Substitutions in an antibody Fv against a Rhizoctonia solani inhibitor I9 domain-containing protein

Target sequence: MARPPQATPTNLAAFIPCLSGTGIPNSYLVKLKASANLDQHLVSVQAQYHNDSPPFVLQYKFNPDLINGYSASMGQSVLKRLQKRSDVEAIYQTCK

Starting Fv: VH: EVQLVQSGAEVKKPGASVKVSCKASGYTFIYFDIYWVRQAPGQGLEWIGEIMPENGSTNFNEKFKSRATLTVDTSTSTAYLELSSLRSEDTAVYYCARDPSNDYWGQGTLVTVSS VL: DIQMTQSPSSLSASVGDRVTITCKASQNIFDSLAWFQQKPGKAPKGLIRSASTLESGVPSRFSGSGSGTDFTLTISSLQPEDFATYYCQQDYSDETTFGQGTKVEIK

Co-folded model of the target and the binder:
């Protein structure tokens, strides 16, 4: 039995802006789902976006046992592509 | 050189299924997503869906979700689109493309559905 | 899903003309818009991603602008090889959609 199409589902990972009111432009913390493979994620994202403007640049990789995620600089279009990935849970803008 | 080479034209009857292949070469297959687009004669582009070869995750246009299956075989660097319960309005050229660079498309596969 | 509406549906212009094509999204898509060129009998070719970033090898006469809901593709000096149909595409939502296309004919 065919399901009628959904009107406007949007399934983006949450984006949380800097709550102190001063965010660092193009600087983000990316939290992956607990089950996601951080190293595999980073290899594919770096391959996809290293030539973008501004480029995707890994800044710091967290210990996966504490937080499965990393910090990186990137442009807004890369941010949106990351928000659409099934392995990304949330993205936070870093604060000054 | 990056290439996406698709399987040849198909002629099908209504109610049948078709499976189109897209063989990738010249790059590391699992690092880039593959999306599928079709174009009916004289019409515009219609996105069907996409697949992430690294983990098999898919997103679909709701119009196709019940009839389309996207798969990959990482050992052969090949992506597949299967469309079932074909109708005459499914007659189109089907393209695969590498996301997100948008620079690399397959040559297209004509699928004709006629009684 | 997000509807993408292009204007005009078709146009005719002379070599050397400045051509603009617009694309309007039914909701805010930020800068998640791409432009494609398709020549008769060929697969589409990406021109612009992220609203304004030219793809590799695309001539500098092509440019993209806009954000939010209103986007423009501009060809600053039309060349004979620019005869084609142009499509916009949003990649903001899970369901990517294309505009209906704009056919550019050279006089």
């Amino acid at each position: 039995m065919a399901r009628p199409p959904q009107a406007t589902p949007t399934n983006l990972a949450a984006f949380i802006p800097c709550l102190s009111g001063t965010g660092i432009p193009n600087s983000y913390l990316v939290k992956l789902k607990a089950s996601a493979n951080l190293d595999q994620h980073l290899v594919s994202v770096q391959a996809q976006y290293h030539n973008d403007s501004p480029p995707f640049v890994l800044q710091y990789k967290f210990n996966p046992d504490l937080i499965n995620g990393y910090s990186a600089s990137m442009g807004q279009s890369v941010l949106k592509r990351l928000q659409k990935r099934s392995d990304v849970e949330a993205i936070y803008q870093t604060c000054k | 050189e990056v290439q996406l080479v698709q399987s040849g034209a198909e002629v099908k009857k209504p109610g049948a299924s078709v499976k189109v292949s897209c063989k990738a070469s010249g790059y590391t297959f699992i690092y880039f997503d593959i999306y599928w687009v079709r174009q009916a004669p004289g019409q515009g582009l219609e996105w069907i869906g996409e697949i992430m070869p690294e983990n098999g995750s898919t997103n679909f246009n709701e119009k196709f979700k019940s009839r389309a299956t996207l798969t990959v075989d990482t050992s052969t660097s090949t992506a597949y689109l299967e469309l079932s319960s074909l109708r005459s309005e499914d007659t189109a050229v089907y393209y695969c493309a590498r996301d997100p660079s948008n620079d690399y498309w397959g040559q297209g596969t004509l699928v004709t559905v006629s009684s | 899903d997000i509807q993408m509406t292009q204007s005009p549906s078709s146009l005719s212009a002379s070599v050397g003309d400045r051509v603009t094509i617009t694309c309007k999204a039914s909701q805010n898509i930020f800068d998640s818009l791409a432009w494609f060129q398709q020549k008769p009998g060929k697969a589409p070719k990406g021109l612009i991603r992220s609203a304004s970033t030219l793809e590799s090898g695309v001539p500098s006469r092509f440019s993209g602008s806009g954000s939010g809901t209103d986007f423009t593709l501009t060809i600053s000096s039309l060349q004979p090889e620019d005869f084609a149909t142009y499509y916009c595409q949003q990649d903001y939502s899970d369901e990517t959609t294309f505009g209906q296309g704009t056919k550019v004919e050279i006089k």

The site spans two helical stretches of the target, Gln40 to Tyr49 and Gln76 to Lys84, and nearby loops. Lys80, Arg81, Lys84 and Arg85 form a positively charged patch. Antibody residues are marked HC (heavy chain) or LC (light chain) and numbered sequentially along each chain; unmarked residues are the target's. Each round alters the template, the best design so far. All structures and effects come from computational prediction, and real binding may differ.

Round 1. HC Asn55, in CDR-H2, only grazes Ser86. Relative to the starting design, HC Asn55 to Leu gives a better predicted binder and becomes the template. Leucine packs against Asp87, and the added contact plausibly outweighs a lost salt bridge between HC Asp33 and Arg81.

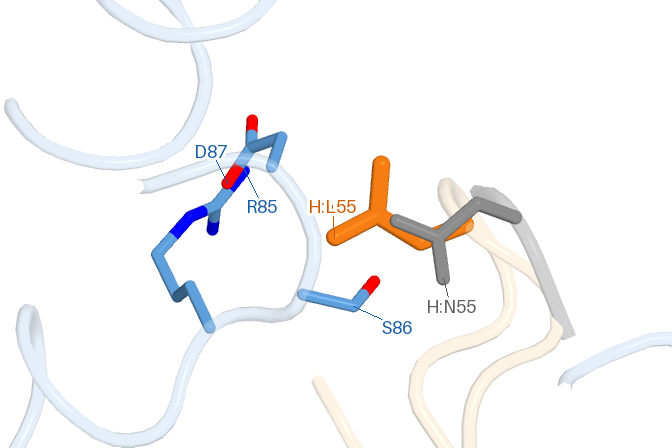
HC Asn55 to Leu near Arg85, Ser86 and Asp87, with the old side chain gray, the new one orange and target residues blue. These views use one predicted model apiece and draw its polar contacts as dashes; the text follows the consensus of the predictions, so the two can differ.

Round 2. HC Pro100 to Leu, LC Asp91 to Ser and LC Tyr92 to Phe alter both CDR3 loops. The proline rests on Gln48 and Tyr49, the aspartate pairs with Arg81 and Lys84, and the tyrosine lies against Lys80. Together the substitutions weaken predicted binding and are dropped. The pose shifts: phenylalanine keeps Lys80, but leucine has no stable contact and serine hardly reaches Lys84. Losing the acid is a plausible cause, though not isolated.

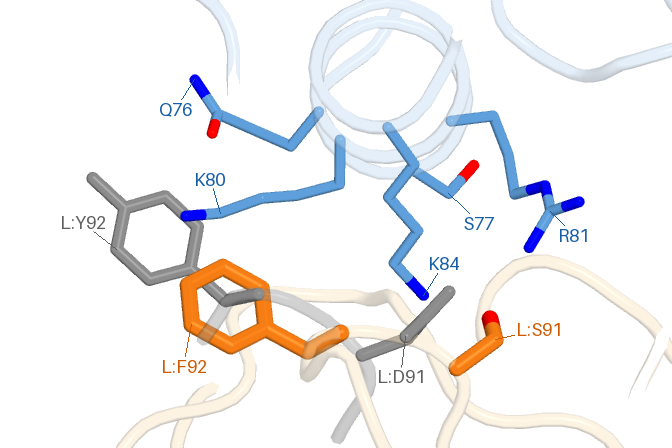
LC Tyr92 to Phe and LC Asp91 to Ser beside Lys80, Arg81 and Lys84.

Round 3. HC Met52 to Glu replaces a CDR-H2 residue that packs on Arg85. The computed effect is strongly unfavorable, so methionine stays. Glutamate merely brushes Lys84, Arg85 and Ser86, forming no salt bridge. Despite the nearby positive charges, this spot seems to need nonpolar packing.

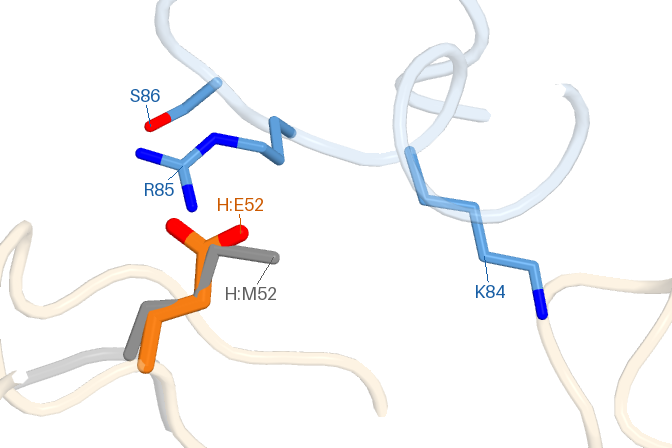
HC Met52 to Glu beside Lys84, Arg85 and Ser86.

Round 4. HC Leu55 to Tyr and HC Ser57 to Glu replace residues that pack on Asp87 and hydrogen-bond to Ser86, respectively. The pair makes for a far worse predicted binder and is discarded. No reliable pose emerges, so crowding by tyrosine or repulsion between glutamate and Asp87 remains conjecture.

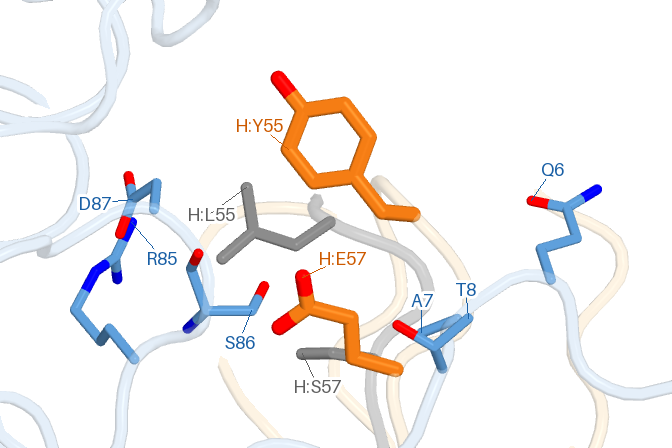
HC Leu55 to Tyr and HC Ser57 to Glu, overlaid on the template's pose near Arg85, Ser86 and Asp87.

Round 5. HC Thr58 to Ile changes a residue with no lasting target contact, and LC Asp94 to Tyr one that skims Thr10, Leu12 and Lys84. The variant is expected to bind about as strongly as the template, which is retained. In a shifted pose, isoleucine packs on Pro5 and bonds backbone to backbone with Thr8, while tyrosine meets Leu12 and Lys84. Why these contacts bring no gain is unclear.

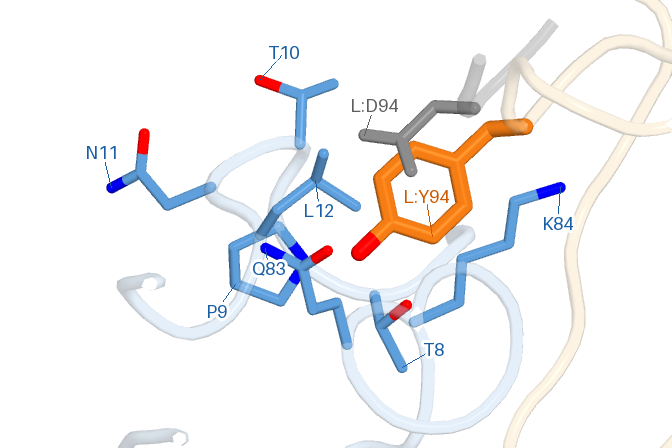
LC Asp94 to Tyr near Thr10, Leu12 and Lys84.

Round 6. HC Tyr31, in CDR-H1, covers Val43 and Ser44 and hydrogen-bonds to Gln48 through its backbone. Relative to the template, HC Tyr31 to Pro gives a poorer predicted binder and is set aside. Proline keeps the Ser44 and Gln48 contacts but loses Val43, which may matter in this template.

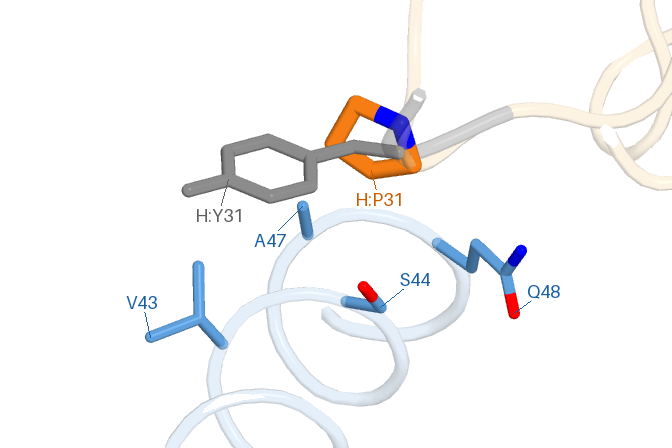
HC Tyr31 to Pro against Val43, Ser44, Ala47 and Gln48.

Round 7. HC Glu54 packs on Gln40, hydrogen-bonds to Ser44 and forms a salt bridge with Arg85, while lying near the like-charged Asp87. HC Glu54 to Gly greatly weakens modelled binding, so glutamate stays. The variant cannot be placed with confidence. Glycine has no side chain, and the glutamate's links to both helix and loop probably outweigh any repulsion.

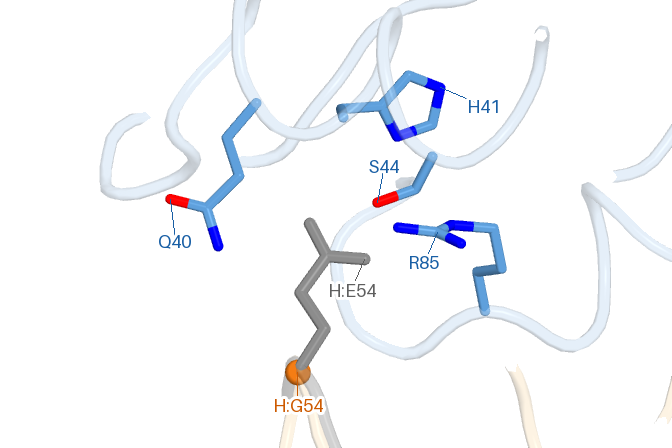
HC Glu54 to Gly, overlaid on the template's pose near Gln40, Ser44 and Arg85.

Round 8. HC Phe32 to Leu removes a ring that sits on Ala47 and Gln48. The predicted effect is unfavorable, and the template stands. Leucine reaches only Gln48, and HC Pro100 loses Tyr49. New salt bridges from HC Asp33 and HC Glu50 to Arg81 apparently cannot make up for poorer coverage of the helix.

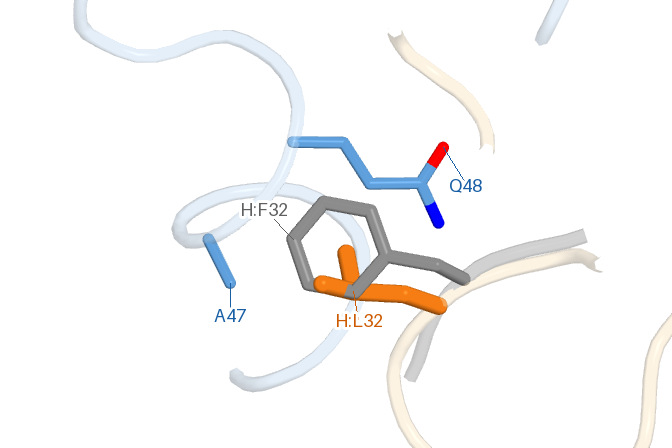
HC Phe32 to Leu beside Ala47 and Gln48.

Round 9. HC Asp99 to Leu, LC Phe30 to Asn and LC Asp94 to Glu come together. The old residues respectively pair with Arg81, pack on Gln76 and lightly touch Thr10, Leu12 and Lys84. The combination makes for a better predicted binder and becomes the template. The longer glutamate packs on Asn11 and Leu12 and hydrogen-bonds to the Asn11 backbone, while asparagine keeps Gln76. Leucine scarcely meets Arg81, but HC Asp33 and HC Glu50 take over the charge pairing, and HC Met52 gains Lys84. Any of these could contribute.

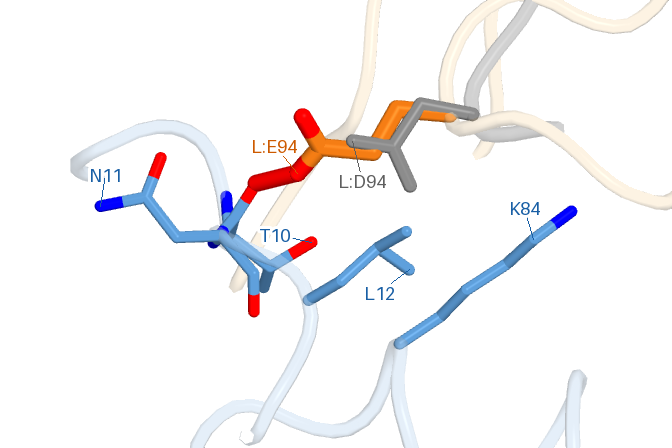
LC Asp94 to Glu beside Thr10, Asn11, Leu12 and Lys84.

Round 10. HC Tyr31 to Pro now accompanies HC Pro100 to Ala. The tyrosine contacts Val43, Ser44 and Gln48, and the old proline Gln48 and Tyr49. This variant is predicted to bind more strongly than the template and replaces it. Val43 and Tyr49 drop out of these contacts, but hydrogen bonds appear from the HC Asp33 backbone to Gln48, HC Tyr35 to Arg81, and HC Glu54 to the His41 backbone. The smaller residues may let the loops settle closer. Given round 6, HC Pro31 seems to depend on context, either the alanine or the round 9 substitutions.

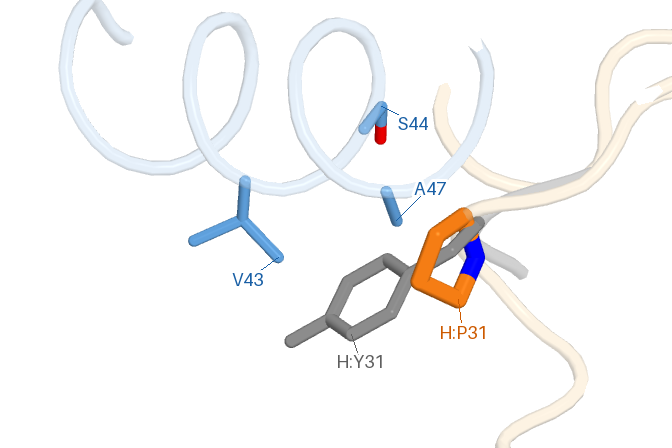
HC Tyr31 to Pro beside Val43, Ser44 and Ala47.

Round 11. LC Asp91 forms salt bridges with Arg81 and Lys84, and its backbone also bonds to Lys84. Relative to the template, LC Asp91 to Asn gives a poorer predicted binder and is dropped. Asparagine still hydrogen-bonds to both, though packing by HC Met52 on Lys84 and HC Ser101 on Gln48 is lost. Since the shape barely changes, the missing charge is the likely cause.

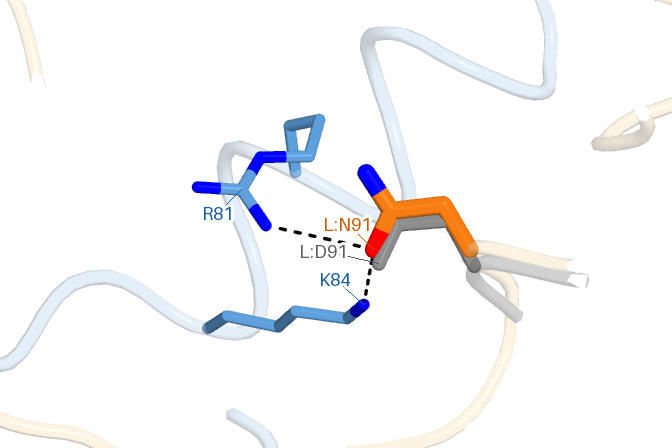
LC Asp91 to Asn facing Arg81 and Lys84.

Round 12. HC Pro31 to Leu, HC Met52 to Gln and HC Glu54 to Gly are combined. Proline contacts Ser44 and Gln48, methionine Lys84 and Arg85, and glutamate Gln40, His41, Ser44 and Arg85. The set weakens predicted binding and is not kept. Leucine adds Val43 and Ala47, but glutamine retains only Arg85 and glycine holds nothing steadily. Rounds 3 and 7 suggest the CDR-H2 losses are responsible.

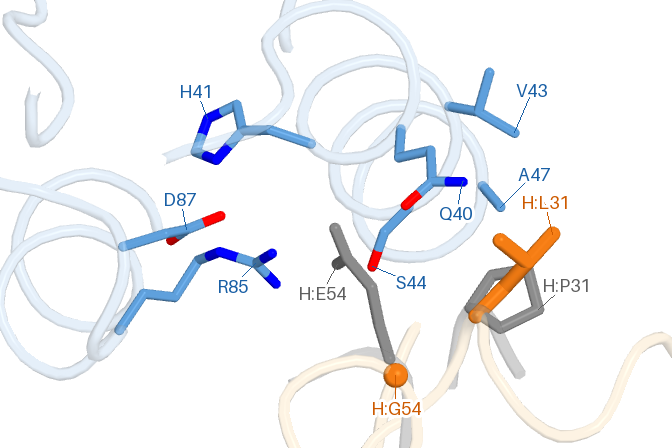
HC Pro31 to Leu and HC Glu54 to Gly near Gln40, Val43, Ser44 and Arg85.

Round 13. LC Ser93 to Arg changes a CDR-L3 residue whose backbone hydrogen-bonds to Lys84. The computed effect is unfavorable, so serine remains. The bond survives, leaving no explanation in the contacts, though a long positive side chain may sit poorly near lysine.

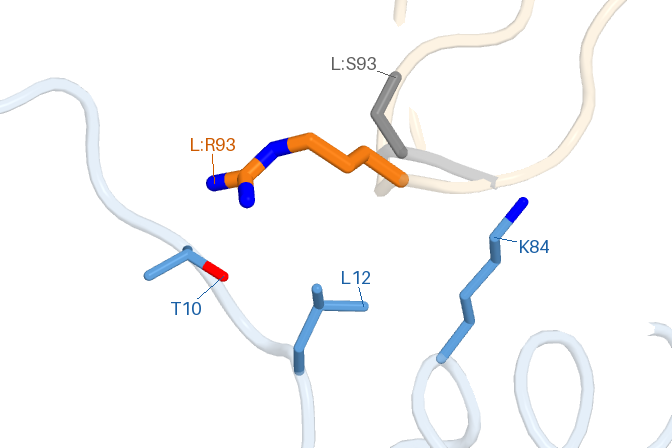
LC Ser93 to Arg near Thr10, Leu12 and Lys84.

Round 14. LC Asp91 to Tyr replaces the partner of Arg81 and Lys84 with an aromatic ring. This makes for a far worse predicted binder and is discarded. Tyrosine packs on Ser77 instead, while LC Asn30 loses Gln76 and LC Asp31 its bond to the Ser77 backbone. Added bulk probably compounds the loss of charge.

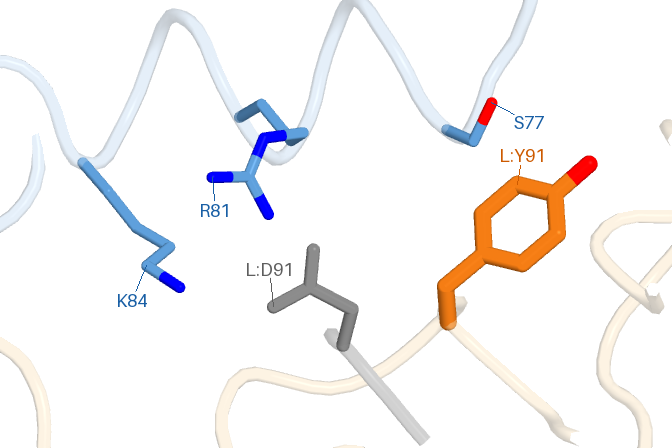
LC Asp91 to Tyr near Ser77, Arg81 and Lys84.

Round 15. LC Ser93 to Pro revisits the backbone contact with Lys84. The variant is expected to bind less strongly than the template, which stands. Again the bond persists and the contacts offer no reason. Proline may constrain a loop that suits a small, flexible residue.

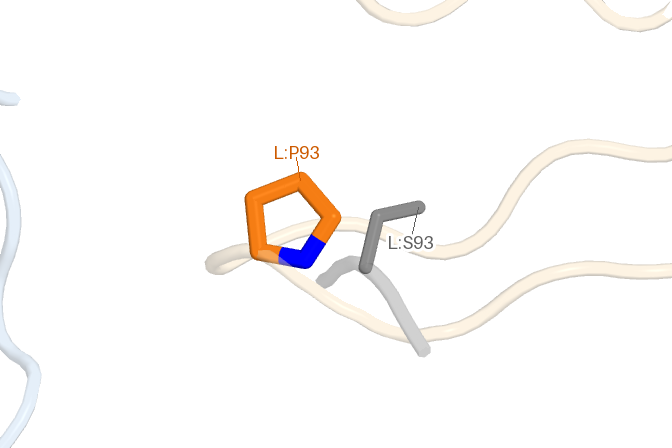
LC Ser93 to Pro, with no target residue close enough to draw.

The best design is the round 10 template, carrying HC Pro31, Leu55, Leu99 and Ala100 with LC Asn30 and Glu94. It is predicted to bind far better than the start, with a confidently modelled interface.

Final Fv: VH: EVQLVQSGAEVKKPGASVKVSCKASGYTFIPFDIYWVRQAPGQGLEWIGEIMPELGSTNFNEKFKSRATLTVDTSTSTAYLELSSLRSEDTAVYYCARLASNDYWGQGTLVTVSS VL: DIQMTQSPSSLSASVGDRVTITCKASQNINDSLAWFQQKPGKAPKGLIRSASTLESGVPSRFSGSGSGTDFTLTISSLQPEDFATYYCQQDYSEETTFGQGTKVEIK

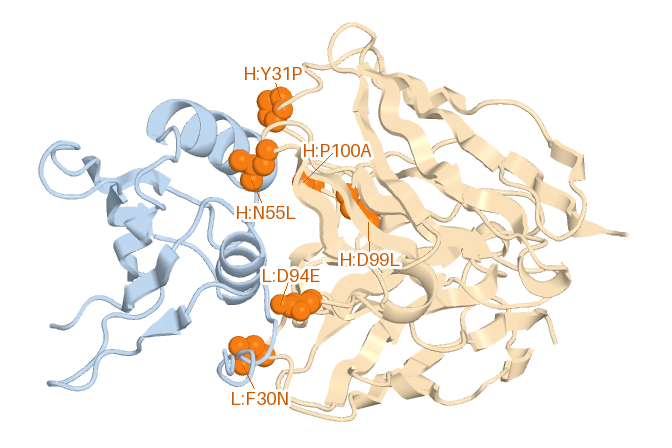
The final complex, with the target pale blue, the binder pale orange and substituted side chains as orange spheres.

The predictions favor acids placed precisely against the target's positive patch: LC Asp91 for Arg81 and Lys84, and HC Glu54 for Arg85, with HC Asp33 and HC Glu50 also meeting Arg81. They favor nonpolar packing from HC Met52 and HC Leu55 along Lys84, Arg85 and Asp87, and an aromatic HC Phe32 over Ala47 and Gln48. Compact residues at HC 31 and 100 and glutamate at LC 94 are supported only in combination. The changes to avoid are removing the acid at LC 91 or HC 54, putting an acid at HC 52, pairing HC Tyr55 with HC Glu57, and replacing LC Ser93 with arginine or proline.